# A nanobody against a GyrI-like small molecule binding domain

The surface covered by this nanobody spanned helices, strands and loops of its target, a GyrI-like small molecule binding domain-containing protein. It combined aromatic and aliphatic side chains with an acidic loop.

Target sequence: MELPLRRVERTETPVMFVAAKDGSDEIGPAWDHLETLLGSLRKRRFLGVFDDSGIYRCCVQIRAGDHPDQLGLQSGVVPGGQYLSATVRGPQPAAYALLTPTFEQLRRSGDRDDTRPSIEYYRRHDRIDLLMPILELIRHGGPETRHPPAAGVRSRDLRDESVPGAG

Starting nanobody: QVQLVESGGGVVQPGRSLRLSCAASGFISIFAVIGWYRQAPGKQRELVASISKLFDYTNYADSVKGRFTISRDNSKNTMYLQMNSLKPEDTAVYYCAKFEFRRRNGEWYWGQGTQVTVSS

The two are predicted to dock like this:
Amino acid sequence: MELPLRRVERTETPVMFVAAKDGSDEIGPAWDHLETLLGSLRKRRFLGVFDDSGIYRCCVQIRAGDHPDQLGLQSGVVPGGQYLSATVRGPQPAAYALLTPTFEQLRRSGDRDDTRPSIEYYRRHDRIDLLMPILELIRHGGPETRHPPAAGVRSRDLRDESVPGAG
Amino acid sequence: QVQLVESGGGVVQPGRSLRLSCAASGFISIFAVIGWYRQAPGKQRELVASISKLFDYTNYADSVKGRFTISRDNSKNTMYLQMNSLKPEDTAVYYCAKFEFRRRNGEWYWGQGTQVTVSS
Repeated sequence: MELPLRRVERTETPVMFVAAKDGSDEIGPAWDHLETLLGSLRKRRFLGVFDDSGIYRCCVQIRAGDHPDQLGLQSGVVPGGQYLSATVRGPQPAAYALLTPTFEQLRRSGDRDDTRPSIEYYRRHDRIDLLMPILELIRHGGPETRHPPAAGVRSRDLRDESVPGAG
Repeated sequence: QVQLVESGGGVVQPGRSLRLSCAASGFISIFAVIGWYRQAPGKQRELVASISKLFDYTNYADSVKGRFTISRDNSKNTMYLQMNSLKPEDTAVYYCAKFEFRRRNGEWYWGQGTQVTVSS
């Protein structure tokens, strides 16, 4: 199944998190540990953040008044910049089955920036935004003054379909 | 590692109520979706009711909406299905099920099932 893709620019996102070994049974307990340290899941934004390091970060977005050290949580940032995004819609858990195939679609469809992590953004009960970082677009002037594009030409064609990810 | 154990099934007359329980051992992540499915003889297994932990969102099959209520006891790692105004059409084996999100994939866990029979 192919989903609509869109280019999204994100601002840097401060997070606090529990890290786990990616691809392991540790990820579930790490999410549980995050919940325990937070005390409440209400009005929180959760992100799964991963790259080629073998580390999966179970993240919550920092909001005003959070003190990660006092909660016993690690802190960090999810980098800003350009991402290629797809939105998985529909009821859970059927939607979860779409995450892996959708990241495969994203990887086929753009030039991945392997210096930044990919993101699973759990926005709503029926919406998960998946984001893969992409190399920055080379800005085109006129028809004859452009740099050879990588994925950027294709991304411009998709941009008007974007829905802002901020909550 | 995770086990789901159903209880509370039985034989009842139409219009009566039953309460099913599902005790889960092991871990339930914030992204888990846990719920009840049922299978009548000769039919496909179908969703009855589910609840997502993170969003506290409940979903019901149209055929049970208004009659059945799913709930969780956070302190006991137990899920319940209150089944009111039972009809013969509700006769089925009822399964507790959990979809557990692991990494970027998920995995289904199923209980053994408990029989509910609604007959005059």

All structures and changes in binding described here came from computation, not measurement. Residues are numbered sequentially along each chain, without an antibody numbering scheme.

Initially, CDR1 lay against target W31, F46 and Y96, CDR2 reached target E35 and R123 through H125, and CDR3 extended from target P93 to the acidic D22 and D25. Every mutation was made in the binder, and each mutant was compared with its parent, the best design up to that point.

## R104P

Given R104P in CDR3, the model expected essentially unaltered binding, and the parent was kept. Proline gave up the arginine's salt bridge to target D22 but preserved the backbone hydrogen bond to target T100. Binder R102 also lost its bridge to target D25, while binder R103 gained one to target E120, perhaps in compensation.

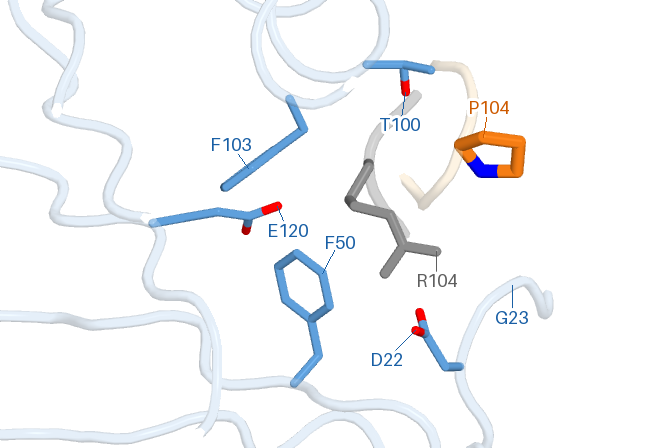
R104P near target D22, T100 and E120, with the old side chain gray, the new one orange and target residues blue. Here and below, any dashes link polar atoms that lie close in one sampled model; the text follows the consensus of the predictions, so the two can differ.

## F31M

F31M in CDR1 was predicted to stabilize the complex, and this mutant became the parent. Methionine still rested on target W31 and Y122 and kept the backbone hydrogen bond to target Y96, although it no longer packed against that residue. Binder L54 gained contact with target Y122, and the bridge from binder R102 to target D25 disappeared. A flexible side chain may have fitted this aromatic cluster better than a rigid ring.

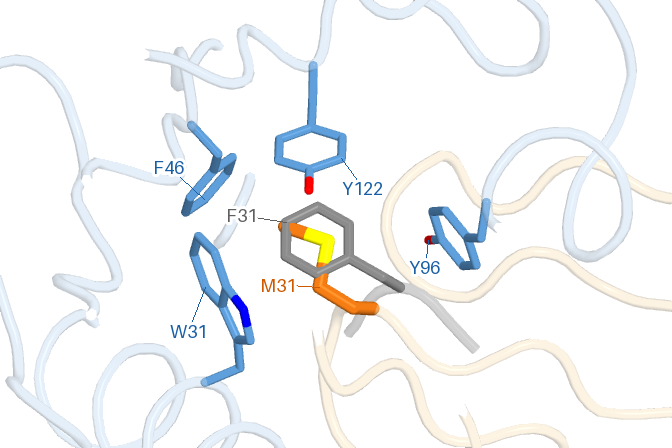
F31M among target W31, F46, Y96 and Y122.

## Y57F

The predicted effect of Y57F on affinity was detrimental, so it was dropped. Either ring at this CDR2 position lay against target H125, and the contacts did not explain why the hydroxyl mattered.

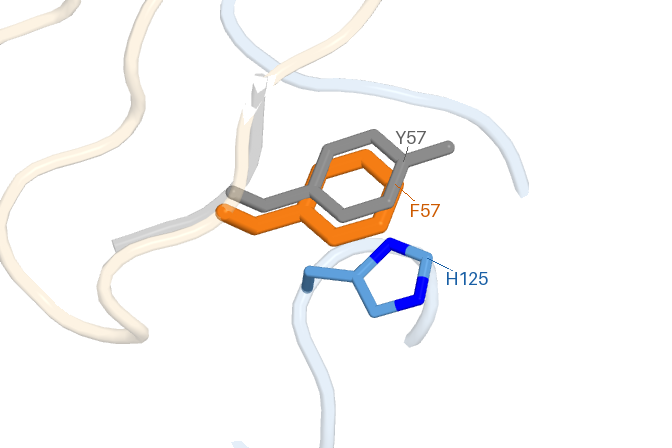
Y57F beside target H125.

## Y57E

With Y57E, computed affinity fell far below the parent's, and tyrosine stayed. Glutamate still met target H125, but a charged, flexible side chain was probably a poor substitute for a broad ring against histidine.

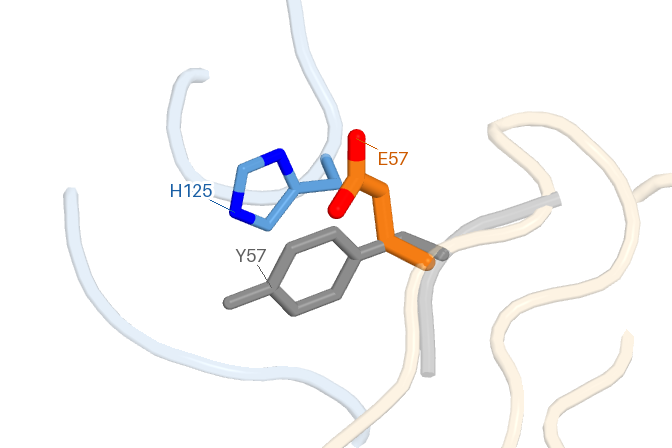
Y57E beside target H125.

## S52L

S52L in CDR2 amounted to a predicted improvement and was carried forward. Serine had only grazed target Q92, whereas leucine settled against both Q92 and H125, plausibly filling unused space. Binder R102 also recovered its salt bridge to target D25.

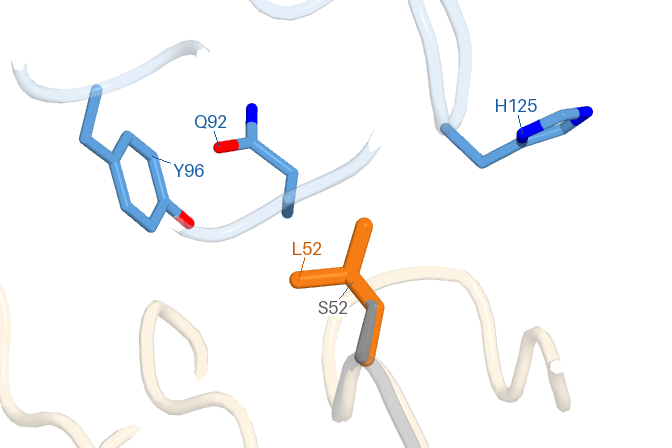
S52L with target Q92, Y96 and H125.

## V33G

Taken on its own, V33G in CDR1 appeared to disfavor modelled binding strongly, and it was discarded. Valine had covered target Q92 and P93, but glycine scarcely reached P93, and binder I30 lost contact with target F46. Removing the side chain may have left a gap and loosened the loop.

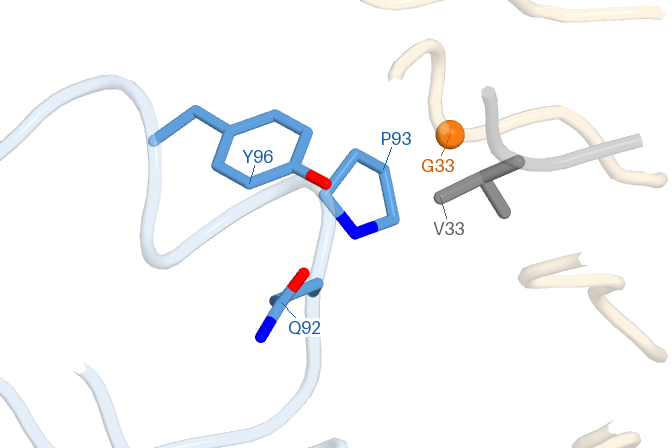
V33G with target Q92, P93 and Y96.

## N105Y

For N105Y in CDR3, the model expected much the same binding, so the parent stood. Asparagine had made no lasting contact, and tyrosine merely brushed target G23, S24 and D25. Binder R104 meanwhile lost its salt bridge to target D22.

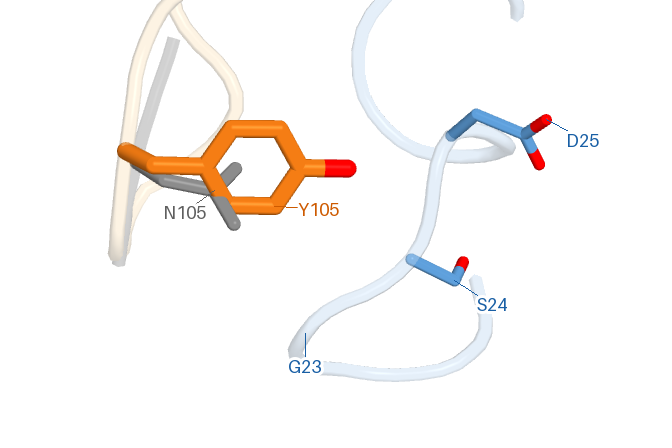
N105Y near target G23, S24 and D25.

## I30Y

I30Y in CDR1 greatly destabilized the modelled complex and was rejected. Tyrosine retained isoleucine's contacts with target W31, E35 and L41 but lost F46, while binder M31 gained packing against target Y96. The long, polar-tipped ring probably fitted poorly where a compact aliphatic group had been.

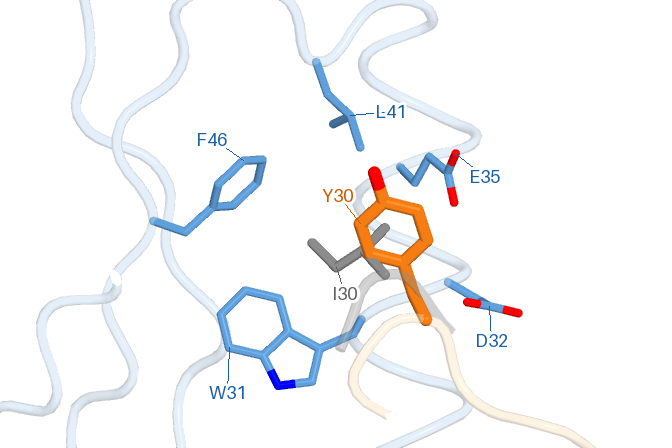
I30Y among target W31, E35, L41 and F46.

## V33T

The computed effect of V33T on affinity was unfavorable, and valine remained. Threonine held on to target P93 but lost Q92. Because the two side chains are similar in shape, the result suggested that this position needed nonpolar character as well as volume.

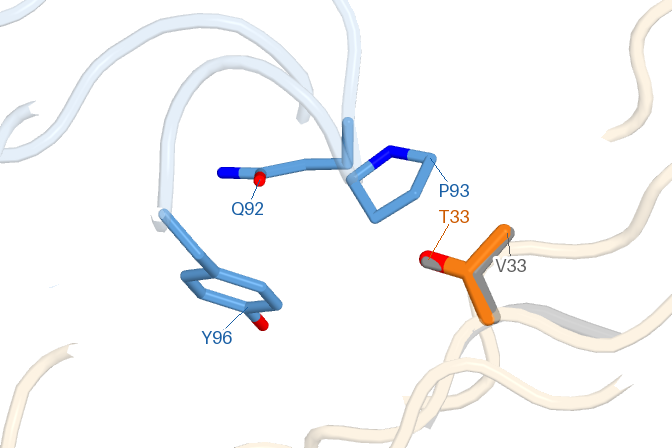
V33T with target Q92, P93 and Y96.

## Y57R/R103G/R104G

Y57R/R103G/R104G left predicted affinity below the parent's and was not adopted. Binder R57 still met target H125. In the parent, binder R103 had bridged to target D22 and lain against F50, Y56 and E120; glycine made only glancing contacts. Binder G104 exchanged a salt bridge to target D22 and contact with G23 for a backbone hydrogen bond to T100, and binder R102 lost its bridge to target D25. Weaker pairing with the acidic loop was a plausible cause, but the mutations' shares could not be separated.

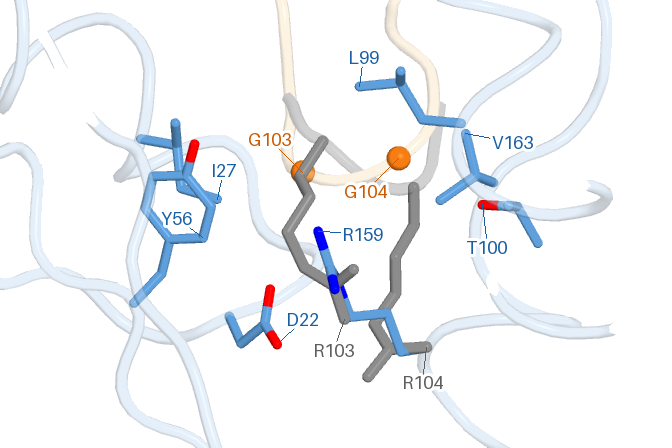
R103G and R104G with target D22, I27, Y56 and T100.

## G106S

G106S in CDR3 was a neutral change by prediction and was not retained. Neither residue engaged the target consistently. The bridge from binder R102 to target D25 vanished without evident cost, suggesting that it contributed little.

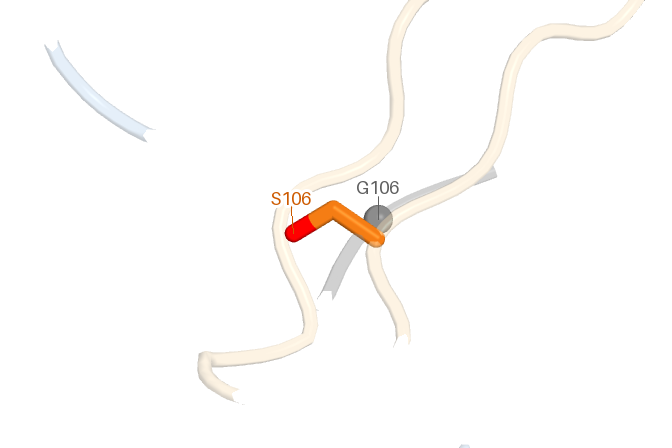
G106S, with no target residue close enough to be drawn.

## R102P

By itself, R102P in CDR3 appeared strongly unfavorable to predicted binding, and it was set aside. Arginine had paired with target D25, whereas proline lay against target Y96 and L99. Other loops shifted too: binder S29 and I30 gained hydrogen bonds to target D32, and binder V33 reached target Y96, but binder I30 and L54 lost target F46 and Y122, respectively. Proline's constrained backbone may have redirected CDR3 and disturbed the wider fit.

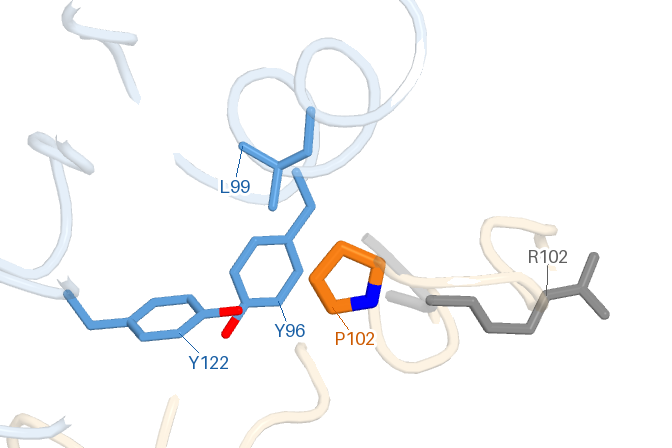
R102P with target Y96, L99 and Y122, the old binder laid onto the new pose.

## I30L/F99R/F101K

Given I30L/F99R/F101K, the model expected greatly diminished binding, and the parent was kept. Leucine preserved the target contacts of binder I30. In CDR3, R99 kept target P93 but lost Y96. Binder K101 kept target Y96 and lost L99, while gaining hydrogen bonds to target Y56 and Y122 and a salt bridge to E120. Binder R104 lost its bridge to target D22. The new polar bonds perhaps could not repay the removal of aromatic rings and burial of charges, though no mutation was tested alone.

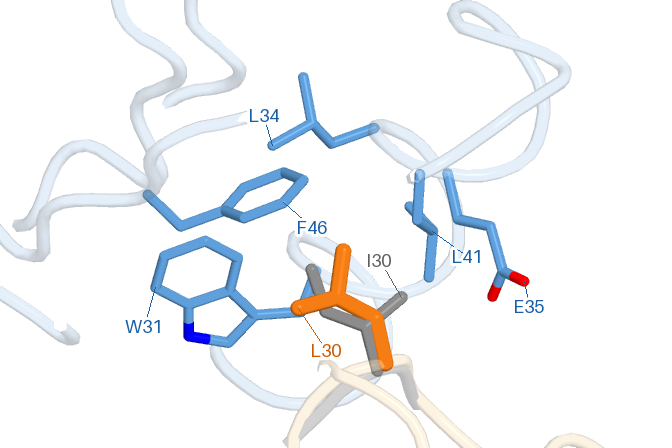
I30L among target W31, E35, L41 and F46.

## F101Y/R102F/N105Y

F101Y/R102F/N105Y was predicted to stabilize the complex, and this CDR3 mutant became the parent. Binder Y101 preserved the ring contacts with target Y96 and L99 and added a hydrogen bond to E120. Binder F102 gave up the salt bridge but lay against target D25 and G28, and binder Y105 hydrogen-bonded to the backbone of target D25. Adding polar bonds while keeping aromatic packing may have helped. N105Y alone had been neutral, but the gain could not be assigned to any one mutation.

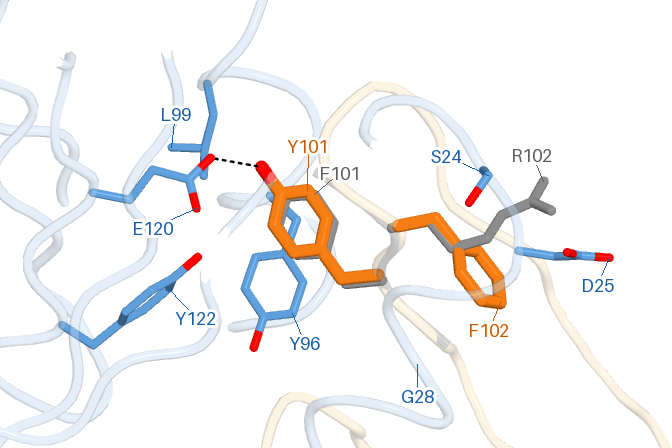
F101Y and R102F with target D25, G28, Y96, L99 and E120.

## Y101I/R104P/Y105R

The expected effect of Y101I/R104P/Y105R on affinity was severely detrimental, so it was dropped. Binder I101 kept target Y96 but lost L99 and the hydrogen bond to E120. Binder P104 and R105 only skimmed the surface, forfeiting the bonds to target D22 and D25. Binder I30, F102 and R103 also lost packing, which new contacts with target D32, Y96 and A97 apparently did not offset. R104P had been tolerated in the starting design, hinting that the tyrosines mattered more, although the loop had since changed.

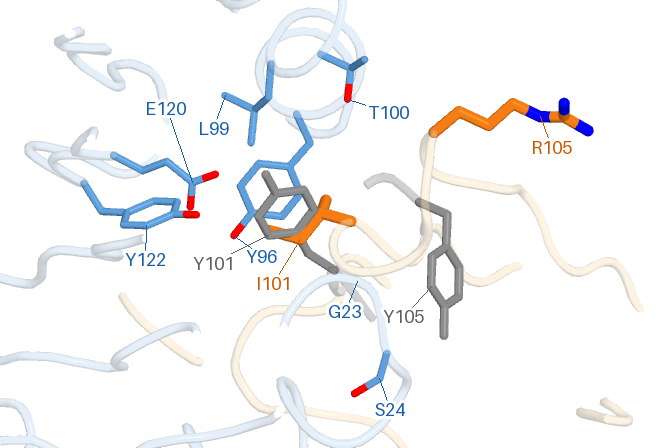
Y101I and Y105R with target Y96, L99, T100 and E120.

## S29D

With S29D in CDR1, predicted affinity declined relative to the parent, and serine stayed. Aspartate extended the contact from target G28 to W31 and D32, possibly at the price of repulsion from the acidic D32. In CDR3, F102 lost target G28, R104 its bridge to target D22, and Y105 its hydrogen bond to target D25.

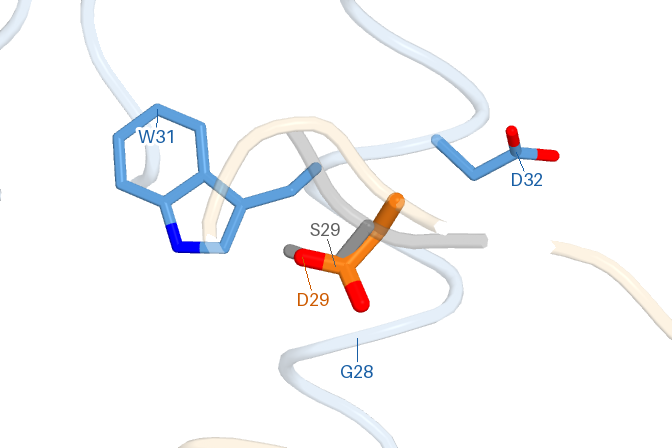
S29D near target G28, W31 and D32.

## The final design

The best design overall carried F31M/S52L/F101Y/R102F/N105Y. It was predicted to bind far better than the starting nanobody, and its interface was modelled with confidence.

Final sequence: QVQLVESGGGVVQPGRSLRLSCAASGFISIMAVIGWYRQAPGKQRELVASILKLFDYTNYADSVKGRFTISRDNSKNTMYLQMNSLKPEDTAVYYCAKFEYFRRYGEWYWGQGTQVTVSS

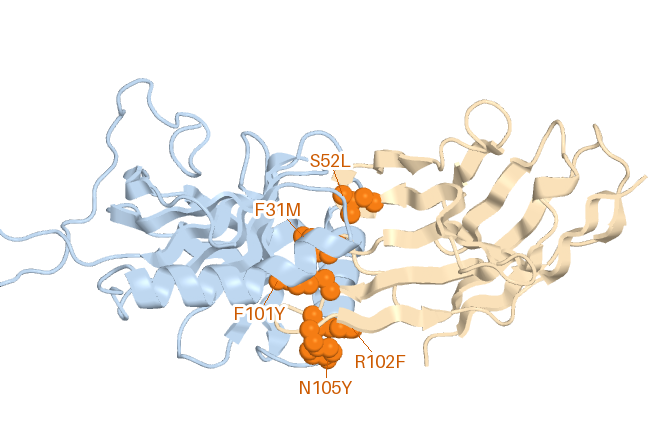
The final complex, with the target pale blue, the binder pale orange and side chains that differ from the start as orange spheres.

## What this target wants from a binder

In CDR1 and CDR2, the predictions favored well-fitted nonpolar side chains: I30 against target W31, L41 and F46, M31 against target W31 and Y122, V33 on target Q92 and P93, and L52 beside target Q92 and H125. At binder position 57, they preferred tyrosine to phenylalanine or glutamate.

In CDR3, where the evidence came mostly from combined mutations, they favored aromatic rings at 99 and 101 against target Y96, with a hydroxyl reaching target E120. The acidic loop was best matched by aromatic residues at binder 102 and 105 and arginines at 103 and 104, although individual salt bridges were sometimes dispensable.

The predictions argued against tyrosine at binder 30, a smaller or polar residue at 33, acids at 29 or 57, proline at 102, and trading the CDR3 rings for charges. Additional contacts were no guarantee of a better design when existing packing was lost along the way.